# Recognition of an integrase DNA-binding domain by a nanobody

The target is an integrase DNA-binding domain-containing protein from Enterobacterales.

Target sequence: METFKFTKAKLESLPPAERGQVEYGDTVVNGLRIRIGTSGVKSFCISRKRNGKFIRAILGRFPDLSIDNARAKALEVLG

Starting nanobody, numbered sequentially along the chain: DVQLQASGGGSVQAGGSLRLSCVASQNISKFLMLGWYRQVPGSQRERVALIMLGDAEYAGSVEGRFTISRDNAKNSIYLQMNNLKPEDSAVYYCRAEDRRIYWGQGTQVTVSS

Co-folded model of the target and the binder:
Amino acid sequence: METFKFTKAKLESLPPAERGQVEYGDTVVNGLRIRIGTSGVKSFCISRKRNGKFIRAILGRFPDLSIDNARAKALEVLG
Amino acid sequence: DVQLQASGGGSVQAGGSLRLSCVASQNISKFLMLGWYRQVPGSQRERVALIMLGDAEYAGSVEGRFTISRDNAKNSIYLQMNNLKPEDSAVYYCRAEDRRIYWGQGTQVTVSS
């Protein structure tokens, strides 16, 4: 999974997935991801491994949920 | 399909410099992301540098020493590596991504103390 510092311009540049979904990680908040499906809908989500299990949750859609707010939500959930 | 050919590796003493090159078989101006990765035998590939929308990001261990760049006219991506350390010894791979991921075959960098 590729990572980069999330910015509005970079997230807007992400194309729809060819099939399934594509995820990228934020370098600012470890565990925050952006997921893009074939429709081009972009959803912030989290993924963290704890005690051998993955914690996964959807936080909201970009750009309705801002990057700053997505980071804040991710930090709340990831602790 | 896009093919990437990496070159410029070699042996150098600690403190030295090398410049890696990666030539693409097609126009690189259309790629979303361009980057360099490295791998030591027995370990996973790790990202060294990424360029996206003119912004460069680096692994913390190489920041301030390595510079990624691109030349669209030559369909080439570069990695300037300064102040090399033995820990930088690895096979270096260029990577390009649009909607698919393309890898070069790698070039060996060996830094002796």

Every statement about binding is inferred from computed structures, and nothing has been measured.

## 1. L53->I/R100->Q

The first variant, L53->I/R100->Q, is predicted to impair binding severely. In the starting design, L53 of CDR2 rests against the target's helical A9 and K10, while R100 of CDR3 forms a salt bridge with target E18. Isoleucine branches closer to the backbone, and glutamine removes the positive charge. Either could be responsible, since the variant cannot be placed reliably on the target. The starting design remains the parent.

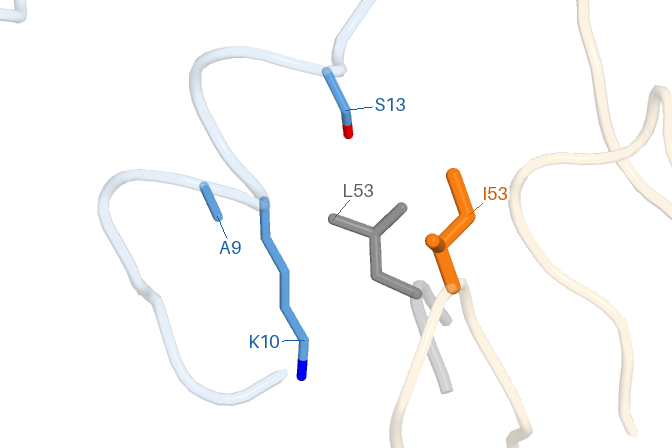
L53->I overlaid on the parent's pose near target A9, K10 and S13, with the old side chain gray, the new one orange and target residues blue. In every panel, a dashed line is a polar contact in that particular model; some don't hold up in repeat predictions, and the text doesn't count them.

## 2. M52->I

With M52->I in CDR2, predicted affinity decreases sharply. The parent's methionine lies against target F4 and K10, whereas the variant has no dependable binding mode. Both side chains are hydrophobic, so shape is the likely problem: a flexible, unbranched chain can probably settle where the stubbier isoleucine cannot. M52 stays.

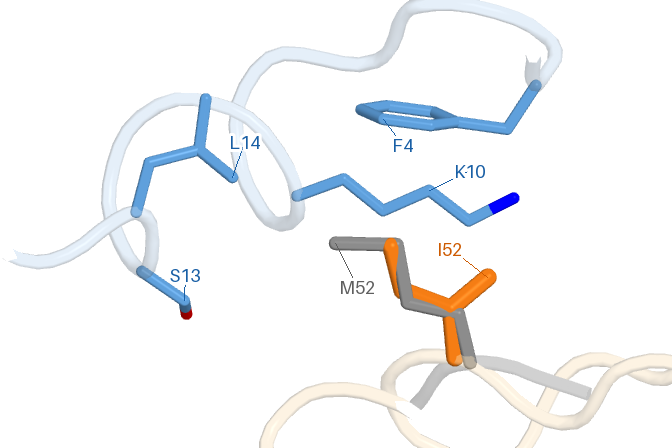
M52->I beside target F4, K10, S13 and L14.

## 3. E97->R

The charge reversal E97->R in CDR3 is predicted to improve binding. Glutamate touches the target's strand residue Y24 and hydrogen-bonds to it. Arginine gives up that bond but keeps the packing, and adds a salt bridge to target E2. Turning an acid into a base near E2 plausibly outweighs both the missing bond and a lost contact between binder L32 and target L14. This variant becomes the parent.

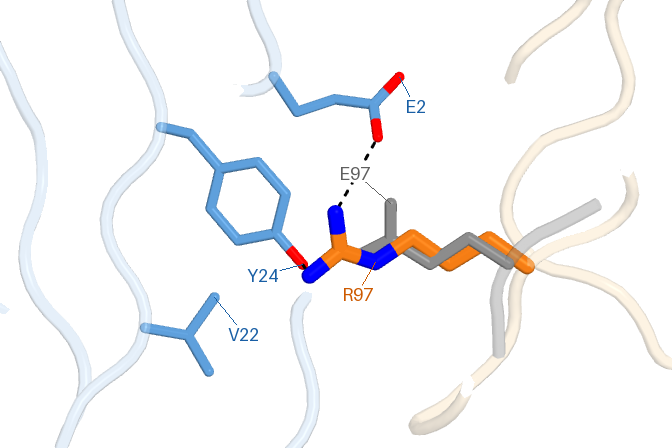
E97->R with target E2, V22 and Y24.

## 4. S29->T/L53->A

Predicted affinity increases for S29->T/L53->A. Position 29 in CDR1 makes no lasting contact with the target before or after, and A53 still meets target A9 and K10 despite its smaller size. Binder L32 gains contact with target L14 and P15, and binder R97 now also lies against target E2. Meanwhile, the framework's Y37 and R47 lose their bonds to E2, and binder D55 eases away from target K10.

A smaller residue at 53 may let the nanobody seat better against the helix, although neither mutation is tested alone. Both are carried forward.

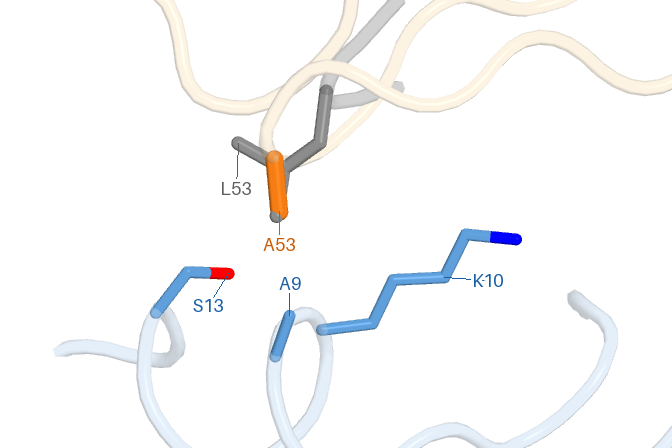
L53->A facing target A9, K10 and S13.

## 5. A53->P/R97->Y

For A53->P/R97->Y, the predicted effect is strongly negative. No reliable complex emerges. Tyrosine cannot reproduce the salt bridge from binder R97 to target E2, and proline restricts the CDR2 backbone where alanine meets target A9 and K10. Either change could explain the result, and the parent keeps A53 and R97.

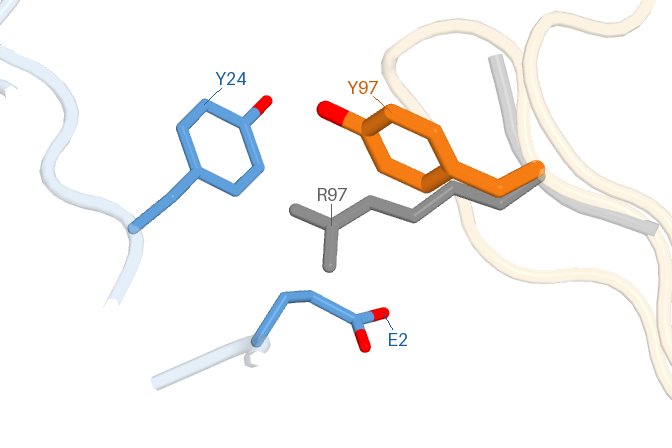
R97->Y superimposed on the parent's pose, near target E2 and Y24.

## 6. R99->S

R99->S leaves predicted binding essentially unchanged. In the parent, this CDR3 arginine touches the target's loop residue E18 and forms a salt bridge with it. Serine keeps the contact and offers a hydrogen bond instead. The charge at 99 therefore seems dispensable, perhaps because an ion pair at the edge of an interface competes with water. With no clear gain, the parent is retained.

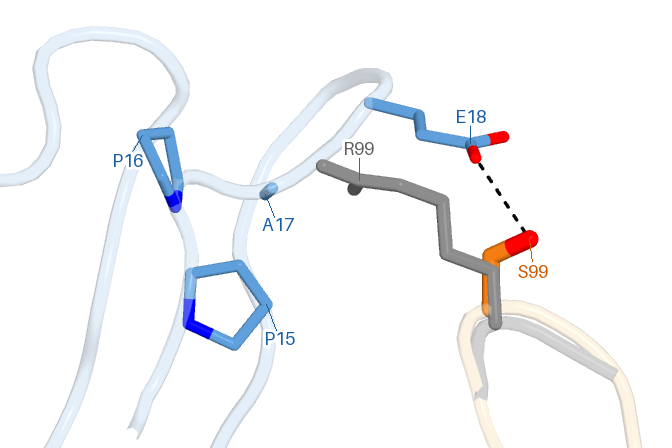
R99->S alongside target P15, P16, A17 and E18.

## 7. M52->F/I101->V

Predicted binding is reduced by M52->F/I101->V. Phenylalanine touches the same target residues as the parent's methionine, F4, K10 and L14, while shortening I101 in CDR3 removes only a marginal contact with target E2. Binder D55 gains packing and a salt bridge with target K10, but binder L32 loses target L14 and binder A53 loses target A9. The rigid ring may be displacing its neighbors, though a role for valine cannot be excluded. Neither mutation is kept.

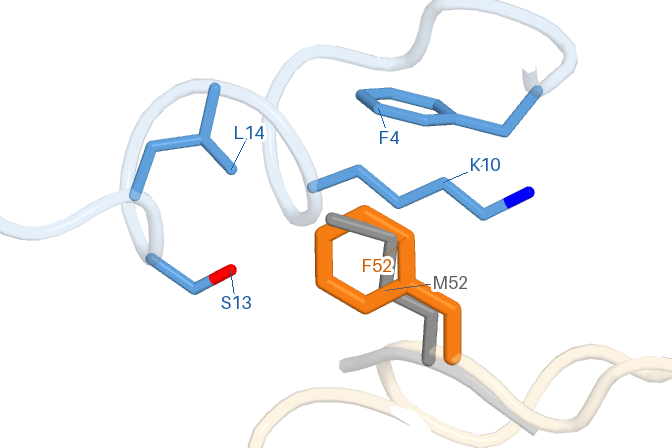
M52->F among target F4, K10, S13 and L14.

## 8. M33->H/D55->Q

The pair M33->H/D55->Q is predicted to impair binding greatly. The parent's M33, in CDR1, lies against target E2, F4 and Y24, whereas D55, in CDR2, only grazes target T7 and K10. The variant's placement is too uncertain to assign contacts. Putting polar histidine against the aromatic rings is the more obvious suspect, but removing an acid near K10 may also matter. The parent stands.

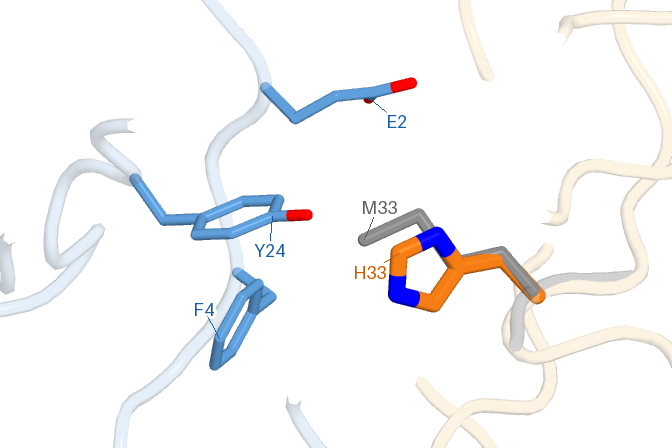
M33->H laid over the parent's pose, with target E2, F4 and Y24.

## 9. R95->T/R99->G

Predicted affinity is much lower with R95->T/R99->G, both in CDR3. The parent's R95 pairs with target E2 and its R99 with target E18, and without them no convincing complex is found. Since serine is tolerated at 99, suspicion falls on the lost bridge to E2, although glycine could also loosen the loop. Both arginines are retained.

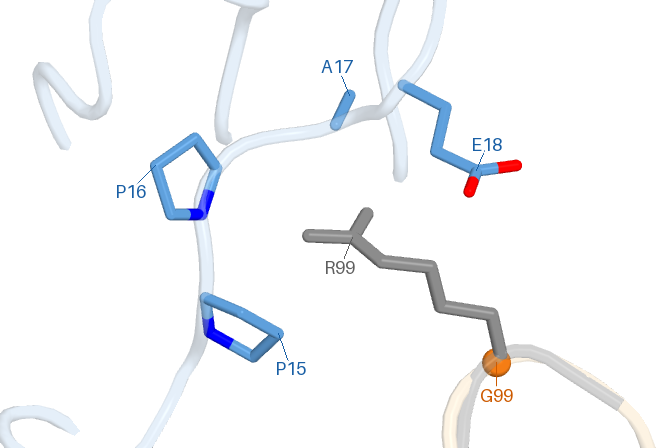
R99->G overlaid on the parent's pose beside target P15, P16, A17 and E18.

## 10. D55->V/R99->N

D55->V/R99->N has a large negative predicted effect. Valine makes firmer contact with target K10 than aspartate did. Asparagine touches and hydrogen-bonds to target E18, much as serine did, and binder R47 regains its salt bridge to target E2. These contacts do not explain the decline. Losing the negative charge near K10 is one possibility, but that change is not isolated. The variant is dropped.

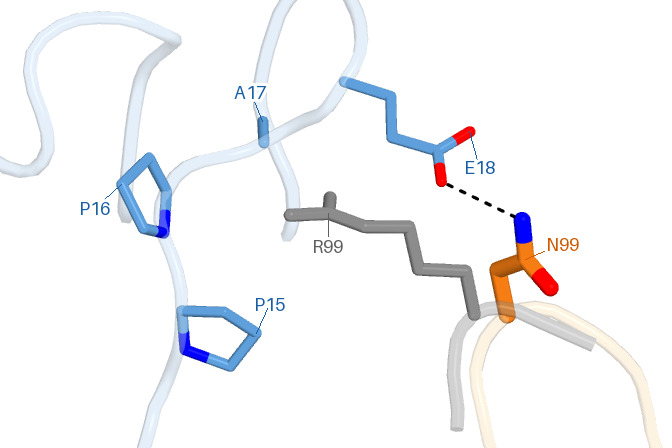
R99->N next to target P15, P16, A17 and E18.

## 11. L50->E/R99->K

When L50->E/R99->K is introduced, predicted affinity decreases steeply. Lysine preserves the arginine's packing and salt bridge with target E18. In CDR2, however, a leucine that just brushes target F4 becomes a glutamate close to target E2, and repulsion between these acids is the likeliest cause. Binder E57 also shifts its packing from target F4 to K5, and binder L32 loses target P15. The parent is unchanged.

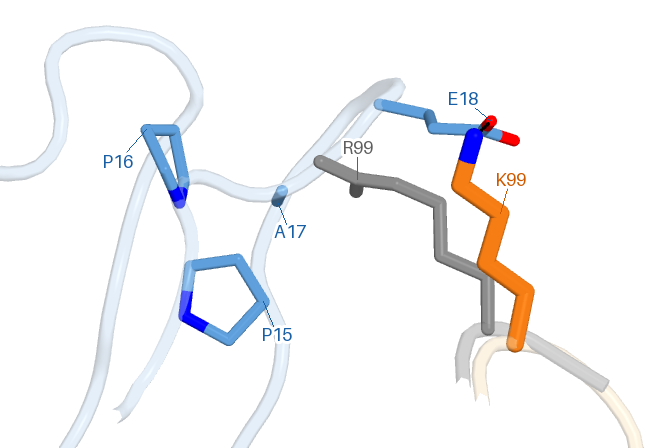
R99->K with target P15, P16, A17 and E18.

## 12. M52->Y

Predicted binding is greatly reduced by M52->Y. Tyrosine keeps the contacts with target F4 and K10 and adds hydrogen bonds to the K10 backbone and to S13, but it no longer reaches L14. Binder L32 loses target L14 and P15, and binder A53 loses target A9. New salt bridges, from binder R47 to target E2 and binder D55 to target K10, apparently do not compensate.

Together with the isoleucine and phenylalanine variants, this suggests that a close, adaptable nonpolar fit matters more here than extra polar bonds. M52 is kept.

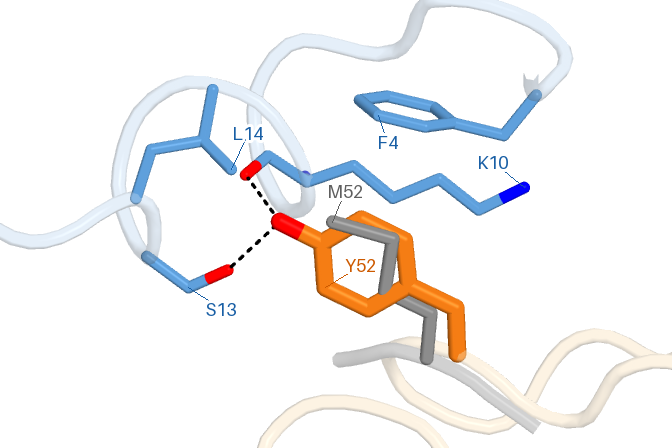
M52->Y beside target F4, K10, S13 and L14.

## 13. L32->W/R95->K

For L32->W/R95->K, predicted affinity is lower. Leucine in CDR1 contacts target S13, L14 and P15; tryptophan leaves S13 and extends to Y24. Neighboring binder M33 loses target F4 and Y24, suggesting that the large ring crowds it out. K95 preserves the salt bridge to target E2, though binder R99 loses its bridge to target E18. The cost cannot be assigned to one mutation, and neither is adopted.

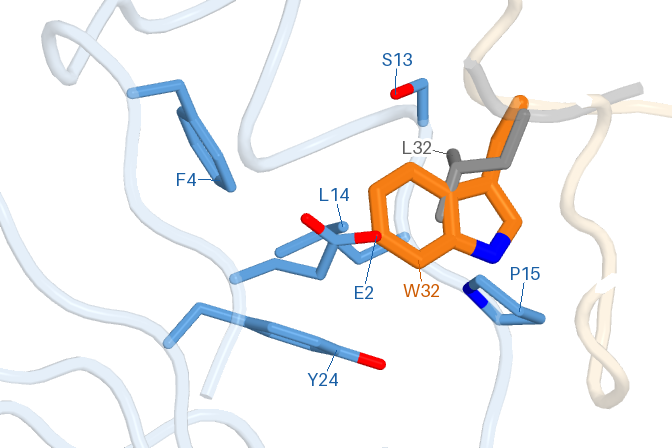
L32->W amid target E2, F4, S13, L14, P15 and Y24.

## 14. E57->Y/R95->H

The variant E57->Y/R95->H is predicted to impair binding heavily. The parent's E57, in CDR2, touches target F4, hydrogen-bonds to the K5 backbone and forms a salt bridge with K10. Tyrosine lacks its charge, and histidine, shorter than arginine and mostly neutral, is a poor partner for target E2. With both ion pairs presumably gone, no trustworthy binding mode remains. The parent is kept.

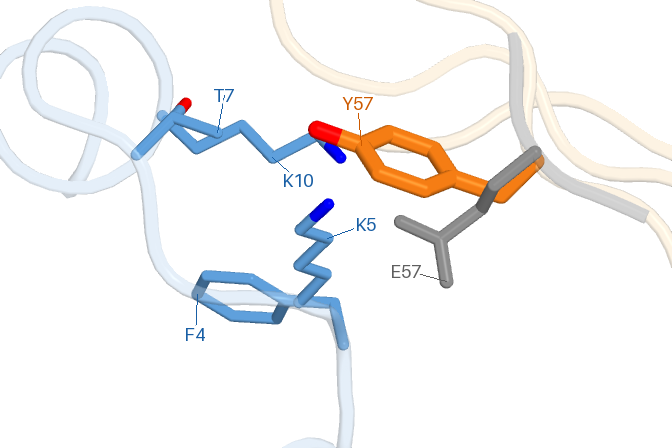
E57->Y superimposed on the parent's pose near target F4, K5, T7 and K10.

## 15. E57->P

With E57->P alone, predicted affinity is far lower. The variant has no well-defined position on the target. Proline cannot pair with target K10, and it both constrains the backbone and removes an amide hydrogen, which could disrupt the bond to target K5. The position evidently matters, although charge and backbone effects cannot be separated. E57 stays.

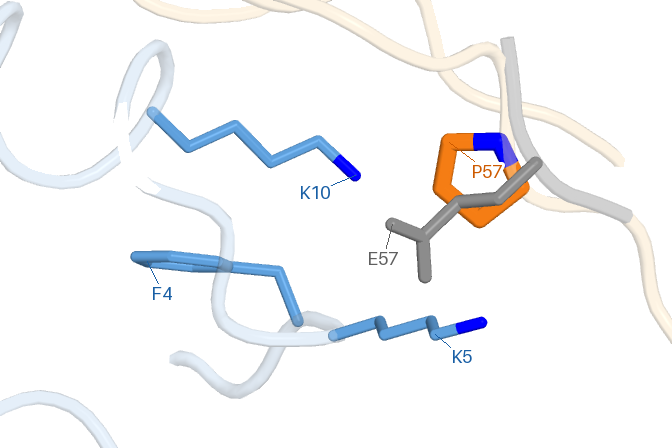
E57->P laid over the parent's pose, with target F4, K5 and K10.

## 16. E57->Y/R99->M

The predicted effect of E57->Y/R99->M is strongly negative. Once more the nanobody cannot be placed with confidence, this time with R95 intact. Methionine cannot form the salt bridge to target E18, but the serine variant manages without it. Loss of E57 and its interactions with target K5 and K10 is thus the more probable cause, consistent with the other substitutions there. Both mutations are discarded.

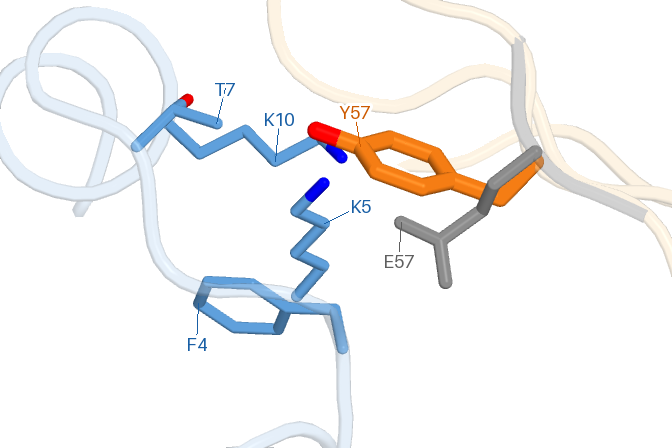
E57->Y overlaid on the parent's pose beside target F4, K5, T7 and K10.

## 17. L32->P/A56->T

Predicted binding is improved by L32->P/A56->T. Proline retains the contact with target S13 and gives up L14 and P15, while position 56 in CDR2 has no persistent target contact in either form. Binder R47 recovers its salt bridge to target E2, and binder D55 settles against target K10. Binder R97 trades packing against target E2 for a hydrogen bond to Y24, and binder R99 loses its bridge to target E18.

Proline may stiffen CDR1 in a useful shape, or threonine may support CDR2, but their contributions are not separated. This variant becomes the parent.

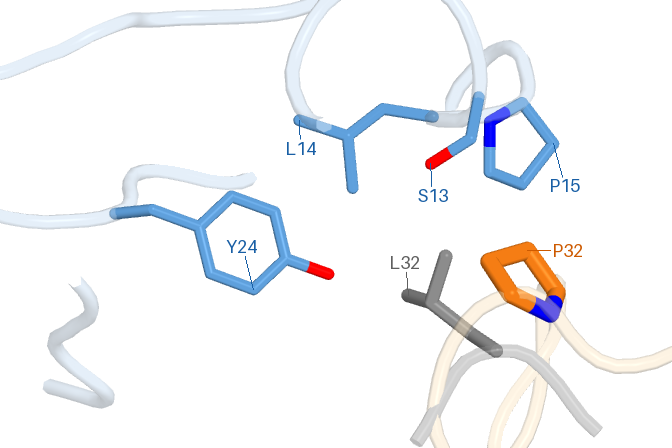
L32->P near target S13, L14, P15 and Y24.

## 18. D98->E

Lengthening a CDR3 acid with D98->E is predicted to impair binding. Both side chains only skim target P15, so direct contact offers no explanation. Elsewhere, binder M33 loses target E2, and binder R99 loses its hydrogen bond to the backbone of target P16. Aspartate may help hold the loop in shape, and it is retained.

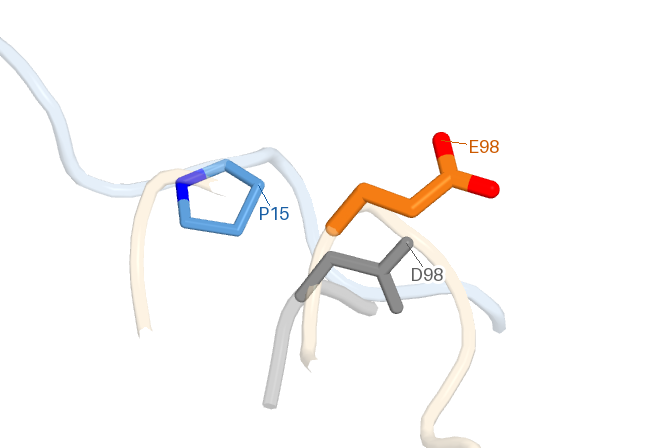
D98->E beside target P15.

## What the target asks of a binder

The best design is variant 17, which carries S29->T/L32->P/L53->A/A56->T/E97->R. Its modelled interface is well defined, and its predicted affinity is much higher than that of the starting nanobody.

Final sequence: DVQLQASGGGSVQAGGSLRLSCVASQNITKFPMLGWYRQVPGSQRERVALIMAGDTEYAGSVEGRFTISRDNAKNSIYLQMNNLKPEDSAVYYCRARDRRIYWGQGTQVTVSS

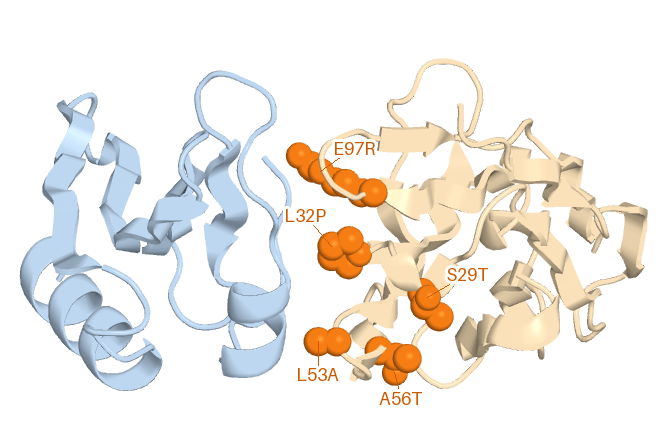
The final complex, with the target pale blue, the binder pale orange and side chains that differ from the start shown as orange spheres.

The predictions favor positive charge around target E2, supplied by binder R47, R95 and R97, with a hydrogen bond from Y37. Arginine at 97, which also engages target Y24, is the one improvement traced to a single mutation. Around target K10 they favor acidic residues, above all binder E57, which also bonds to the K5 backbone; both variants that replace D55 fare badly too, though each carries a second mutation.

Between these charged sites, flexible nonpolar side chains are preferred: binder M52 against target F4, K10 and L14, and binder M33 against target E2 and Y24. Compact residues, P32 and A53, suit the target helix at A9, K10 and S13, although each arrives with another change. At the edge, binder R100 pairs with target E18, while position 99 accepts serine as well as arginine.

The predictions argue against isoleucine or aromatic rings at 52, replacing E57 and lengthening D98. Less directly, they disfavor an acid at 50, tryptophan at 32, histidine at 33 and loss of the charge at 95. Extra hydrogen bonds or salt bridges are no guarantee of higher predicted affinity, especially when the surrounding packing is disturbed.